Researcher: The target is zebrafish TBCC domain-containing protein 1 (tbccd1): PPGSRLVLMSQVCKQTLAKDSEKLNDVNIKLHRCSEAFIYLLSPLWSVTLDKCRNSTLVLGPVRTSVHIQSCENVRVVCVAGRLTIGGSFNCTIHSLTPTRPLLLPGNASLTLGPFHTQYPTLEDHMASAGLAVVPNLWNQPLLFGV

The starting antibody Fv, numbered sequentially along each chain (heavy, HC; light, LC), is: VH: QVQLVQSGAEVKKPGASVKVSCKASGYTFTRYAMNWMRQAPGQGLEWMGWISPIFGITTYADKFQGRVTFTLDTSISTAYMELSRLRSDDTAVYYCARDYGFTWEFDYWGQGTLVTVSS VL: DVVMTQSPLSLPVTLGQPASISCRSSQSLVHTDGNTYLHWYLQKPGQSPQLLIYKVSNRDSGVPDRFSGSGSGTDFTLKISRVEAEDVGVYYCMQGTYYPWTFGQGTKLEIK

In silico complex, binder last:
């Protein structure tokens, strides 16, 4: 069933990881302690958590529920997501399409938010599959919590 | 028919810069990464870095960090490599090569551009 | 950086005879995704390199079946079952698992 599986990608270091397989459809992804990595997960995903990643770039297919970025440093994320939450992160850049206001938790510094502008051949089909076709983009309307 | 056609040979003096072009045809330019390699005379191949079509994100090998710049002009399907502060040991044939599906399978290479650095 | 070591560096071969080139990496090339990004290229005299084998054992389009690749982990082999005149050149192994991507020193195959 959708959202029932978790895929943990831990300690991906100095690698480029590209996956566009239906095996990742509607999967929860956790990226943990990845460094100096380029990660392309080009499938409709259920949720994504980035935890303690550094010096990395992530390009995600549309994420139905949430992208949570916590305790990251020097990370670039490109995503379409239902919700976006960022906490405890330094010198990160997030380019997004999200119909909810990005939630900024305590502990962030030097964050850059920008609009989504990436394209790949199946993107529109994946956006429809994730329920994010034809939605407004609120990337520039963050909410601050606990600051 | 995939082709990568590079600019012609260059002779430069130490301290100068060189900009090599690589014009792509026969495929969707923005769906593949462009890699740059070099080969000094009588030597093996050395990877210099790559540029991703997404955001123009680049990675330079540490040896070249600070001296090399990769750029793209997607309107004419052309990649560029600029190497500055040239030294005699930068004399080499410089190659562009596309990355097959982000798997680092360099399936098509340009013909090479000889850059000679001499006094 | 991952060091790729080829042997032999020079390989004189009689036409029609088999040839074998070894490539060893300083660490396992098994990627987090389970693939092994070990590739082989041939650079014929005066030409740019061309892809022969990708991901250890897969022949690129148009590569004759006399070429085969094998190996795992840190040890890899390229074999030519019967060497032909057109096989002359320098063979390179290359790893794309850990950047910076690195090449072996090359093996020069010549007809003796």

Modeller: All structures and binding changes here are computed predictions, not laboratory measurements.

Researcher: The first mutant pairs HC p.Ile57Gln with LC p.Tyr98Gln. The isoleucine rests on target Phe38, the tyrosine on target Lys14 and Gln15. Is it predicted to be a poorer binder than the start?

Modeller: Yes, a poorer one, so the start remains the current lead. No reliable pose emerges; glutamine may be too polar for one or both sites.

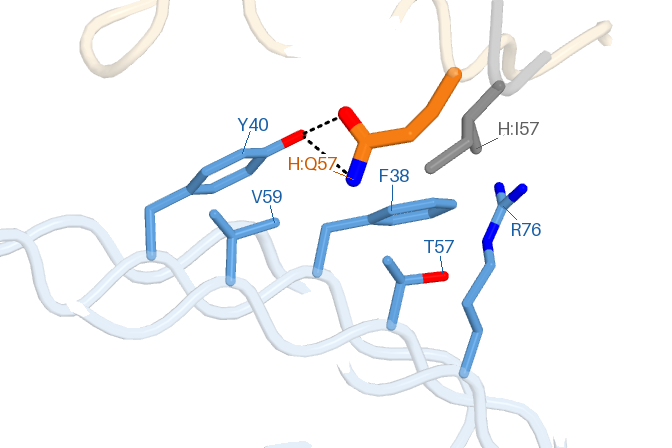
HC p.Ile57Gln near target Phe38 and Tyr40, with the old side chain gray, the new orange and target residues blue. Here and below, any dashes link polar atoms that lie close in one sampled model; the discussion ignores those that don't recur across predictions.

Researcher: Next come HC p.Ile57Thr and p.Thr58Glu with LC p.Thr32Ser and p.Trp101Tyr. HC Ile57 meets target Phe38, while HC Thr58 has no steady contact. LC Thr32 touches target Val12 and hydrogen-bonds to Gln15, and LC Trp101 grazes target Thr16. Is predicted binding enhanced?

Modeller: Yes, enhanced, making this the current lead. HC Thr57 hydrogen-bonds to target Tyr40, and LC Ser32 bonds to target Gln15 through backbone and side chain. HC Glu58 and LC Tyr101 only brush the target. The new bonds may explain the gain, though no edit is isolated.

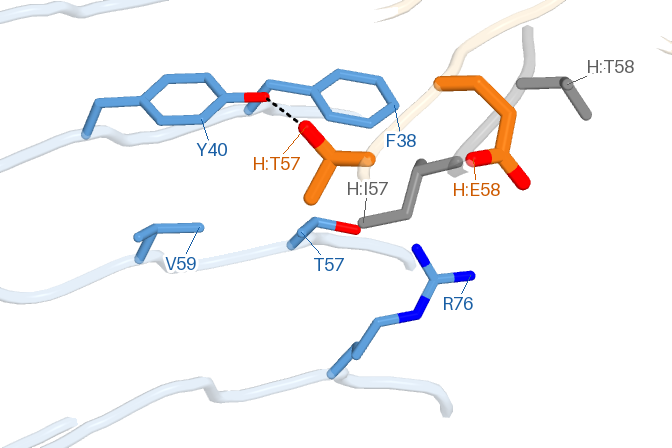
HC p.Ile57Thr and p.Thr58Glu near target Phe38 and Tyr40.

Researcher: Consider HC p.Thr57Ile, p.Glu58Thr and p.Gly101Arg. The threonine bonds to target Tyr40, the glutamate brushes target Phe38, and the glycine has no stable partner. Does this hurt or help modelled binding?

Modeller: It probably hurts, so the current lead stays. HC Ile57 contacts target Phe38 and Thr57, and HC Arg101 forms a salt bridge with target Asp20. That may not repay the lost hydrogen bond and HC Phe55's lost packing against target Tyr40 and Leu42.

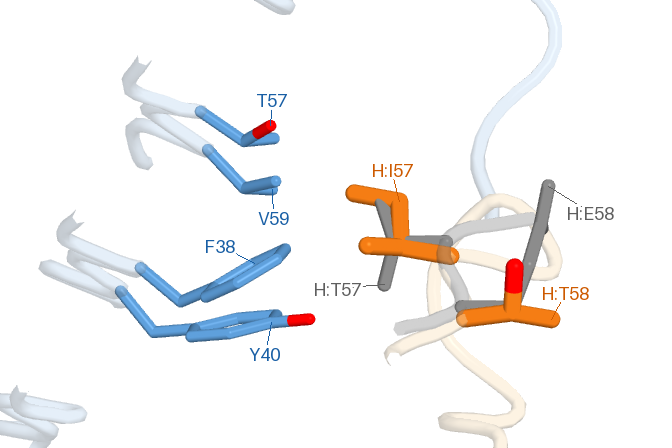
HC p.Thr57Ile and p.Glu58Thr near target Phe38, Tyr40 and Thr57.

Researcher: HC p.Arg31Ile, p.Ile54Gln and p.Thr59Met replace residues lying against target Pro121, Tyr120 and Phe38, respectively. Is this mutant a poorer predicted binder than the current lead?

Modeller: No, an equivalent one, and it is not kept. HC Ile31 loses its contact, HC Gln54 skims target Thr118 through Pro121, and HC Met59 still covers target Phe38. The packing around target Pro121 seems dispensable.

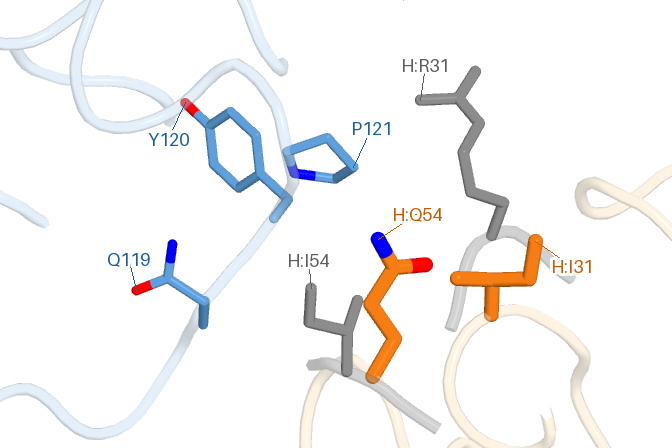
HC p.Ile54Gln and p.Arg31Ile near target Gln119, Tyr120 and Pro121.

Researcher: Take HC p.Phe55Leu, p.Thr57Trp and p.Thr59Glu with LC p.His31Asn. HC Phe55 contacts target Tyr40, Leu42, Val59 and Thr118; the threonines engage target Tyr40 and Phe38. LC His31 lies against target Gln15 and Leu17 and bonds to the Thr16 backbone. Is computed binding enhanced?

Modeller: No, greatly diminished, and the edits are dropped. Without a trustworthy pose, lost packing and crowding by tryptophan are only possible causes.

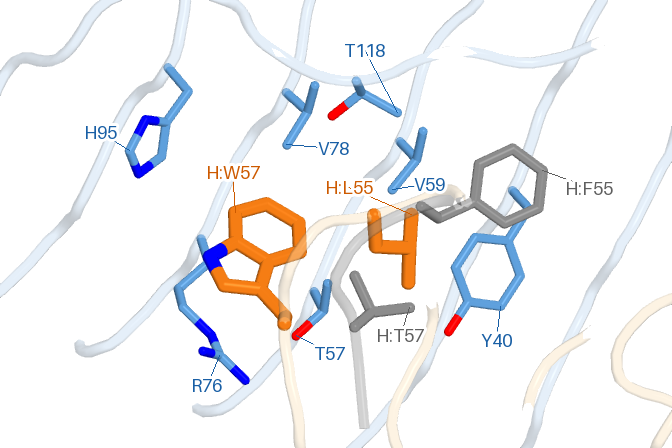
HC p.Thr57Trp and p.Phe55Leu near target Tyr40, Val59 and Thr118.

Researcher: Now HC p.Thr57Ile, p.Glu58Thr and p.Thr59Lys join LC p.Asn35Lys. HC Thr57 bonds to target Tyr40, HC Glu58 and Thr59 border target Phe38, and LC Asn35 lacks steady contact. Does this hurt or help predicted binding?

Modeller: It helps, and this becomes the current lead. HC Ile57 nestles against target Phe38, Tyr40 and Thr57, and HC Lys59 against target Phe38. LC Lys35 has no steady partner, but the LC Thr97 backbone gains a bond to target Gln15. Lysine's long hydrocarbon stem may suit the aromatic ring, though the edits' effects cannot be separated.

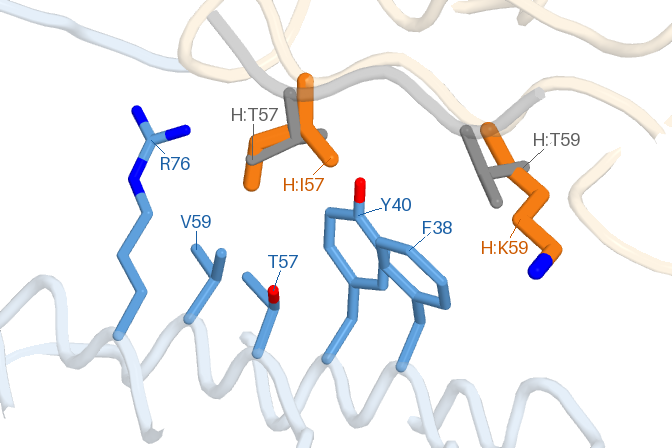
HC p.Thr57Ile and p.Thr59Lys near target Phe38 and Tyr40.

Researcher: HC p.Trp50Arg and LC p.His31Leu replace a tryptophan on target Phe38 and the histidine holding target Gln15 through Leu17. Is a poorer binder predicted?

Modeller: Yes, far poorer, so neither is kept. No dependable pose appears. Burying a charge or losing histidine's hydrogen bond could each be costly.

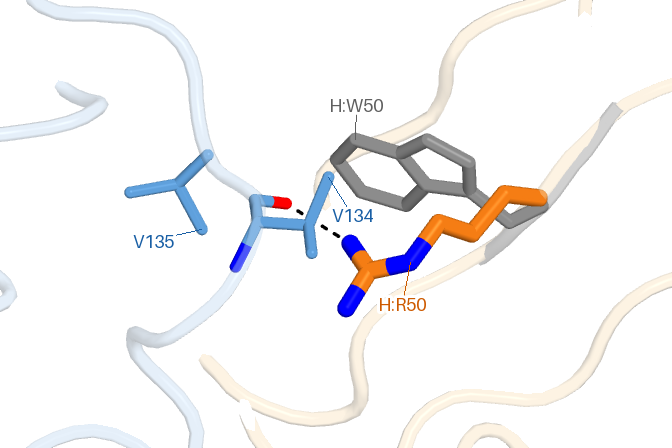
HC p.Trp50Arg near target Val134 and Val135, with the old binder overlaid on the new pose.

Researcher: With HC p.Trp50Phe and LC p.Tyr99Phe, both old rings touch target Phe38. The tyrosine also contacts target Lys14 and Gln15, bonding to the Lys14 backbone and to Thr16. Is modelled binding enhanced?

Modeller: No, essentially unaltered, and the current lead stands. Both phenylalanines preserve the packing, and the backbone bond survives while the bond to target Thr16 goes. The rings apparently matter more than the hydroxyl.

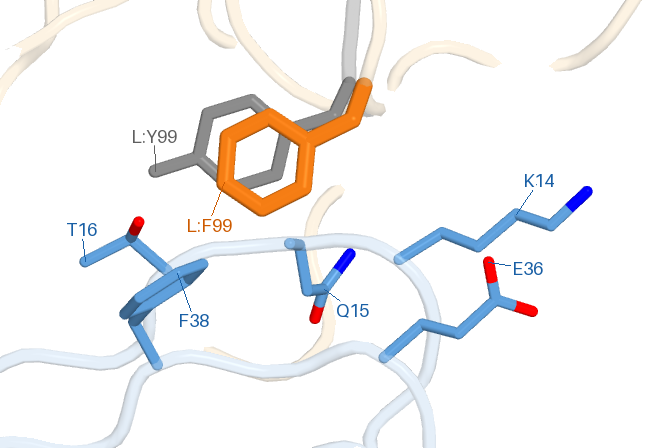
LC p.Tyr99Phe near target Lys14, Gln15, Thr16 and Phe38.

Researcher: Consider HC p.Ile57Thr, p.Thr58Glu and p.Thr103Lys. The isoleucine contacts target Phe38, Tyr40 and Thr57, HC Thr58 grazes target Phe38, and HC Thr103 has no lasting contact. Does this hurt or help expected binding?

Modeller: It helps, and all three enter the current lead. HC Thr57 regains its bond to target Tyr40, and HC Phe55 settles on target Tyr40 and Leu42, a plausible source of the gain. HC Glu58 only grazes the target and HC Lys103 has no steady partner, so contacts do not explain any contribution from them.

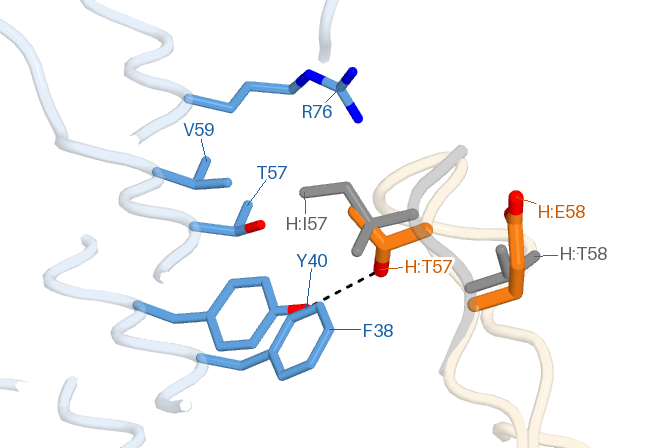
HC p.Ile57Thr and p.Thr58Glu near target Phe38, Tyr40 and Arg76.

Researcher: HC p.Arg31Tyr replaces an arginine that now has no stable contact. Is this a poorer predicted binder?

Modeller: No, an equivalent one, and it is not adopted. The tyrosine reaches target Pro121 and HC Ile54 engages target Gln119 and Tyr120, but LC Thr97 loses its bond to target Gln15. These changes may be minor or cancel out.

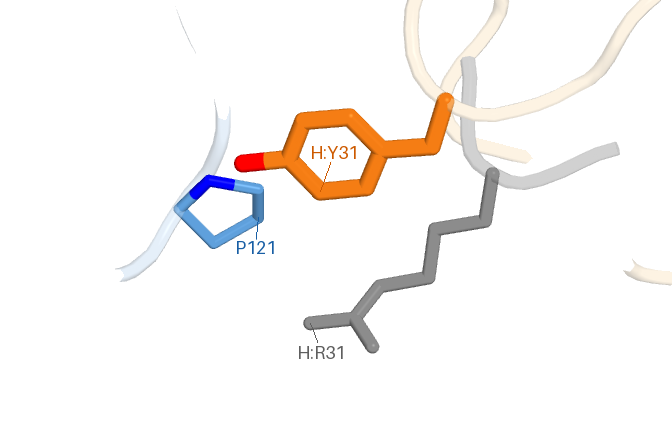
HC p.Arg31Tyr near target Pro121.

Researcher: HC p.Thr57Ile and p.Lys103Thr replace the threonine bonded to target Tyr40 and a lysine without steady contact. Is predicted binding enhanced?

Modeller: No, diminished, so both are dropped. The isoleucine touches target Phe38 and Thr57, and HC Thr103 finds no partner. Losing the hydrogen bond, along with LC Thr97's bond to target Gln15, may be responsible, as may the lost charge.

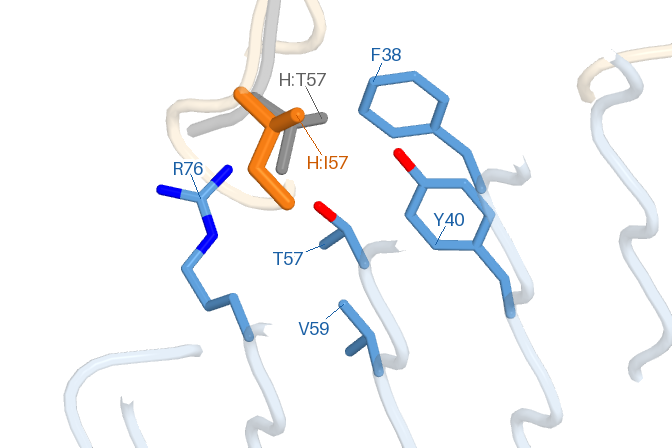
HC p.Thr57Ile near target Phe38, Tyr40 and Thr57.

Researcher: LC p.Gly96Ala changes a glycine with no persistent contact. Does it hurt or help computed binding?

Modeller: Neither, and the glycine stays. Alanine makes no steady contact either, so its methyl seems merely tolerated.

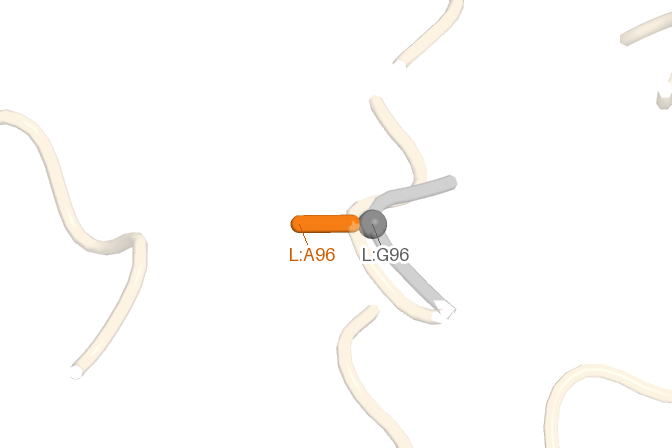
LC p.Gly96Ala, with no target residue close enough to draw.

Researcher: In HC p.Glu58Thr, p.Lys59Arg and p.Lys103Thr, the first old residue brushes target Phe38, the second rests on it, and the third has no partner. Is the mutant a poorer predicted binder?

Modeller: Yes, far poorer, and it is set aside. The replacements keep the same contacts, and HC Arg31 even reaches target Pro121, so contacts do not explain the drop.

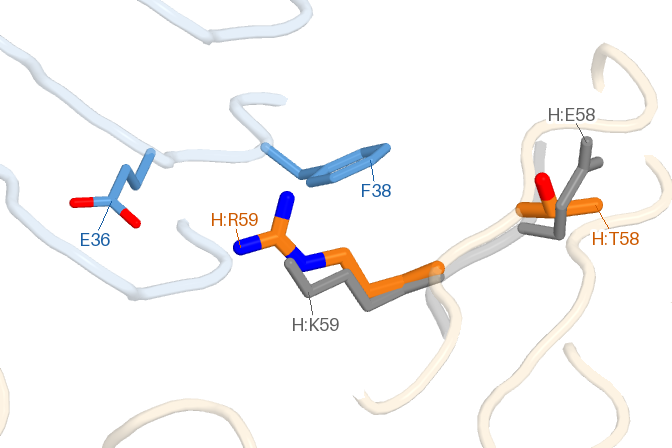
HC p.Lys59Arg and p.Glu58Thr near target Glu36 and Phe38.

Researcher: HC p.Thr57Val and p.Glu58Thr replace the residues bonding to target Tyr40 and skimming target Phe38. Is modelled binding enhanced?

Modeller: No, diminished, and the current lead holds. HC Val57 leans on target Phe38, which HC Thr58 grazes. Valine has threonine's shape without its hydroxyl, which points to the lost hydrogen bond, though the other edit may contribute.

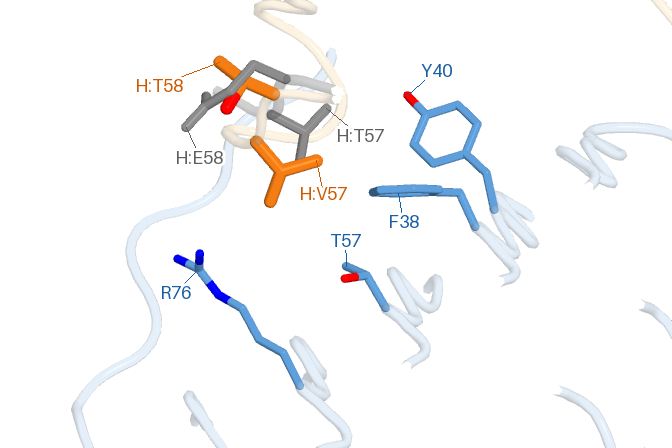
HC p.Thr57Val and p.Glu58Thr near target Phe38 and Tyr40.

Researcher: Which design is best overall?

Modeller: The one carrying HC p.Ile57Thr, p.Thr58Glu, p.Thr59Lys and p.Thr103Lys with LC p.Thr32Ser, p.Asn35Lys and p.Trp101Tyr. It is predicted to bind far better than the start, with moderate confidence in its interface: VH: QVQLVQSGAEVKKPGASVKVSCKASGYTFTRYAMNWMRQAPGQGLEWMGWISPIFGTEKYADKFQGRVTFTLDTSISTAYMELSRLRSDDTAVYYCARDYGFKWEFDYWGQGTLVTVSS VL: DVVMTQSPLSLPVTLGQPASISCRSSQSLVHSDGKTYLHWYLQKPGQSPQLLIYKVSNRDSGVPDRFSGSGSGTDFTLKISRVEAEDVGVYYCMQGTYYPYTFGQGTKLEIK

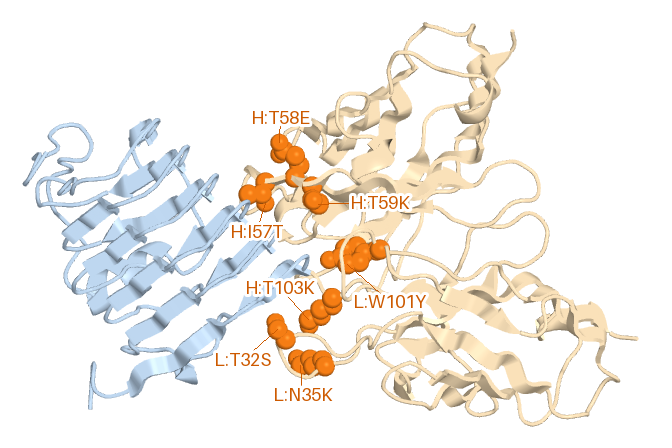
The final complex, with the target pale blue, the binder pale orange and side chains differing from the start as orange spheres.

Researcher: What does this target want from a binder?

Modeller: The predictions favor covering target Phe38 and Tyr40 with aromatic rings at HC 50, 55 and 102, plus lysine at HC 59. They favor a small hydroxyl-bearing side chain, threonine, at HC 57, alongside HC Glu58 and Lys103, though none is tested alone.

Along target Lys14 through Leu17, they favor hydrogen bonds from LC His31, Ser32 and the Thr97 backbone, with aromatics at LC 98 and 99. Phenylalanine appears tolerated at HC 50 and LC 99, and reaching target Pro121 brings no evident gain.

They disfavor combinations that replace LC His31 or remove the rings at HC 50, HC 55 or LC 98. They also strongly disfavor arginine at HC 59 combined with threonines at HC 58 and 103, even though those positions' contacts look unchanged.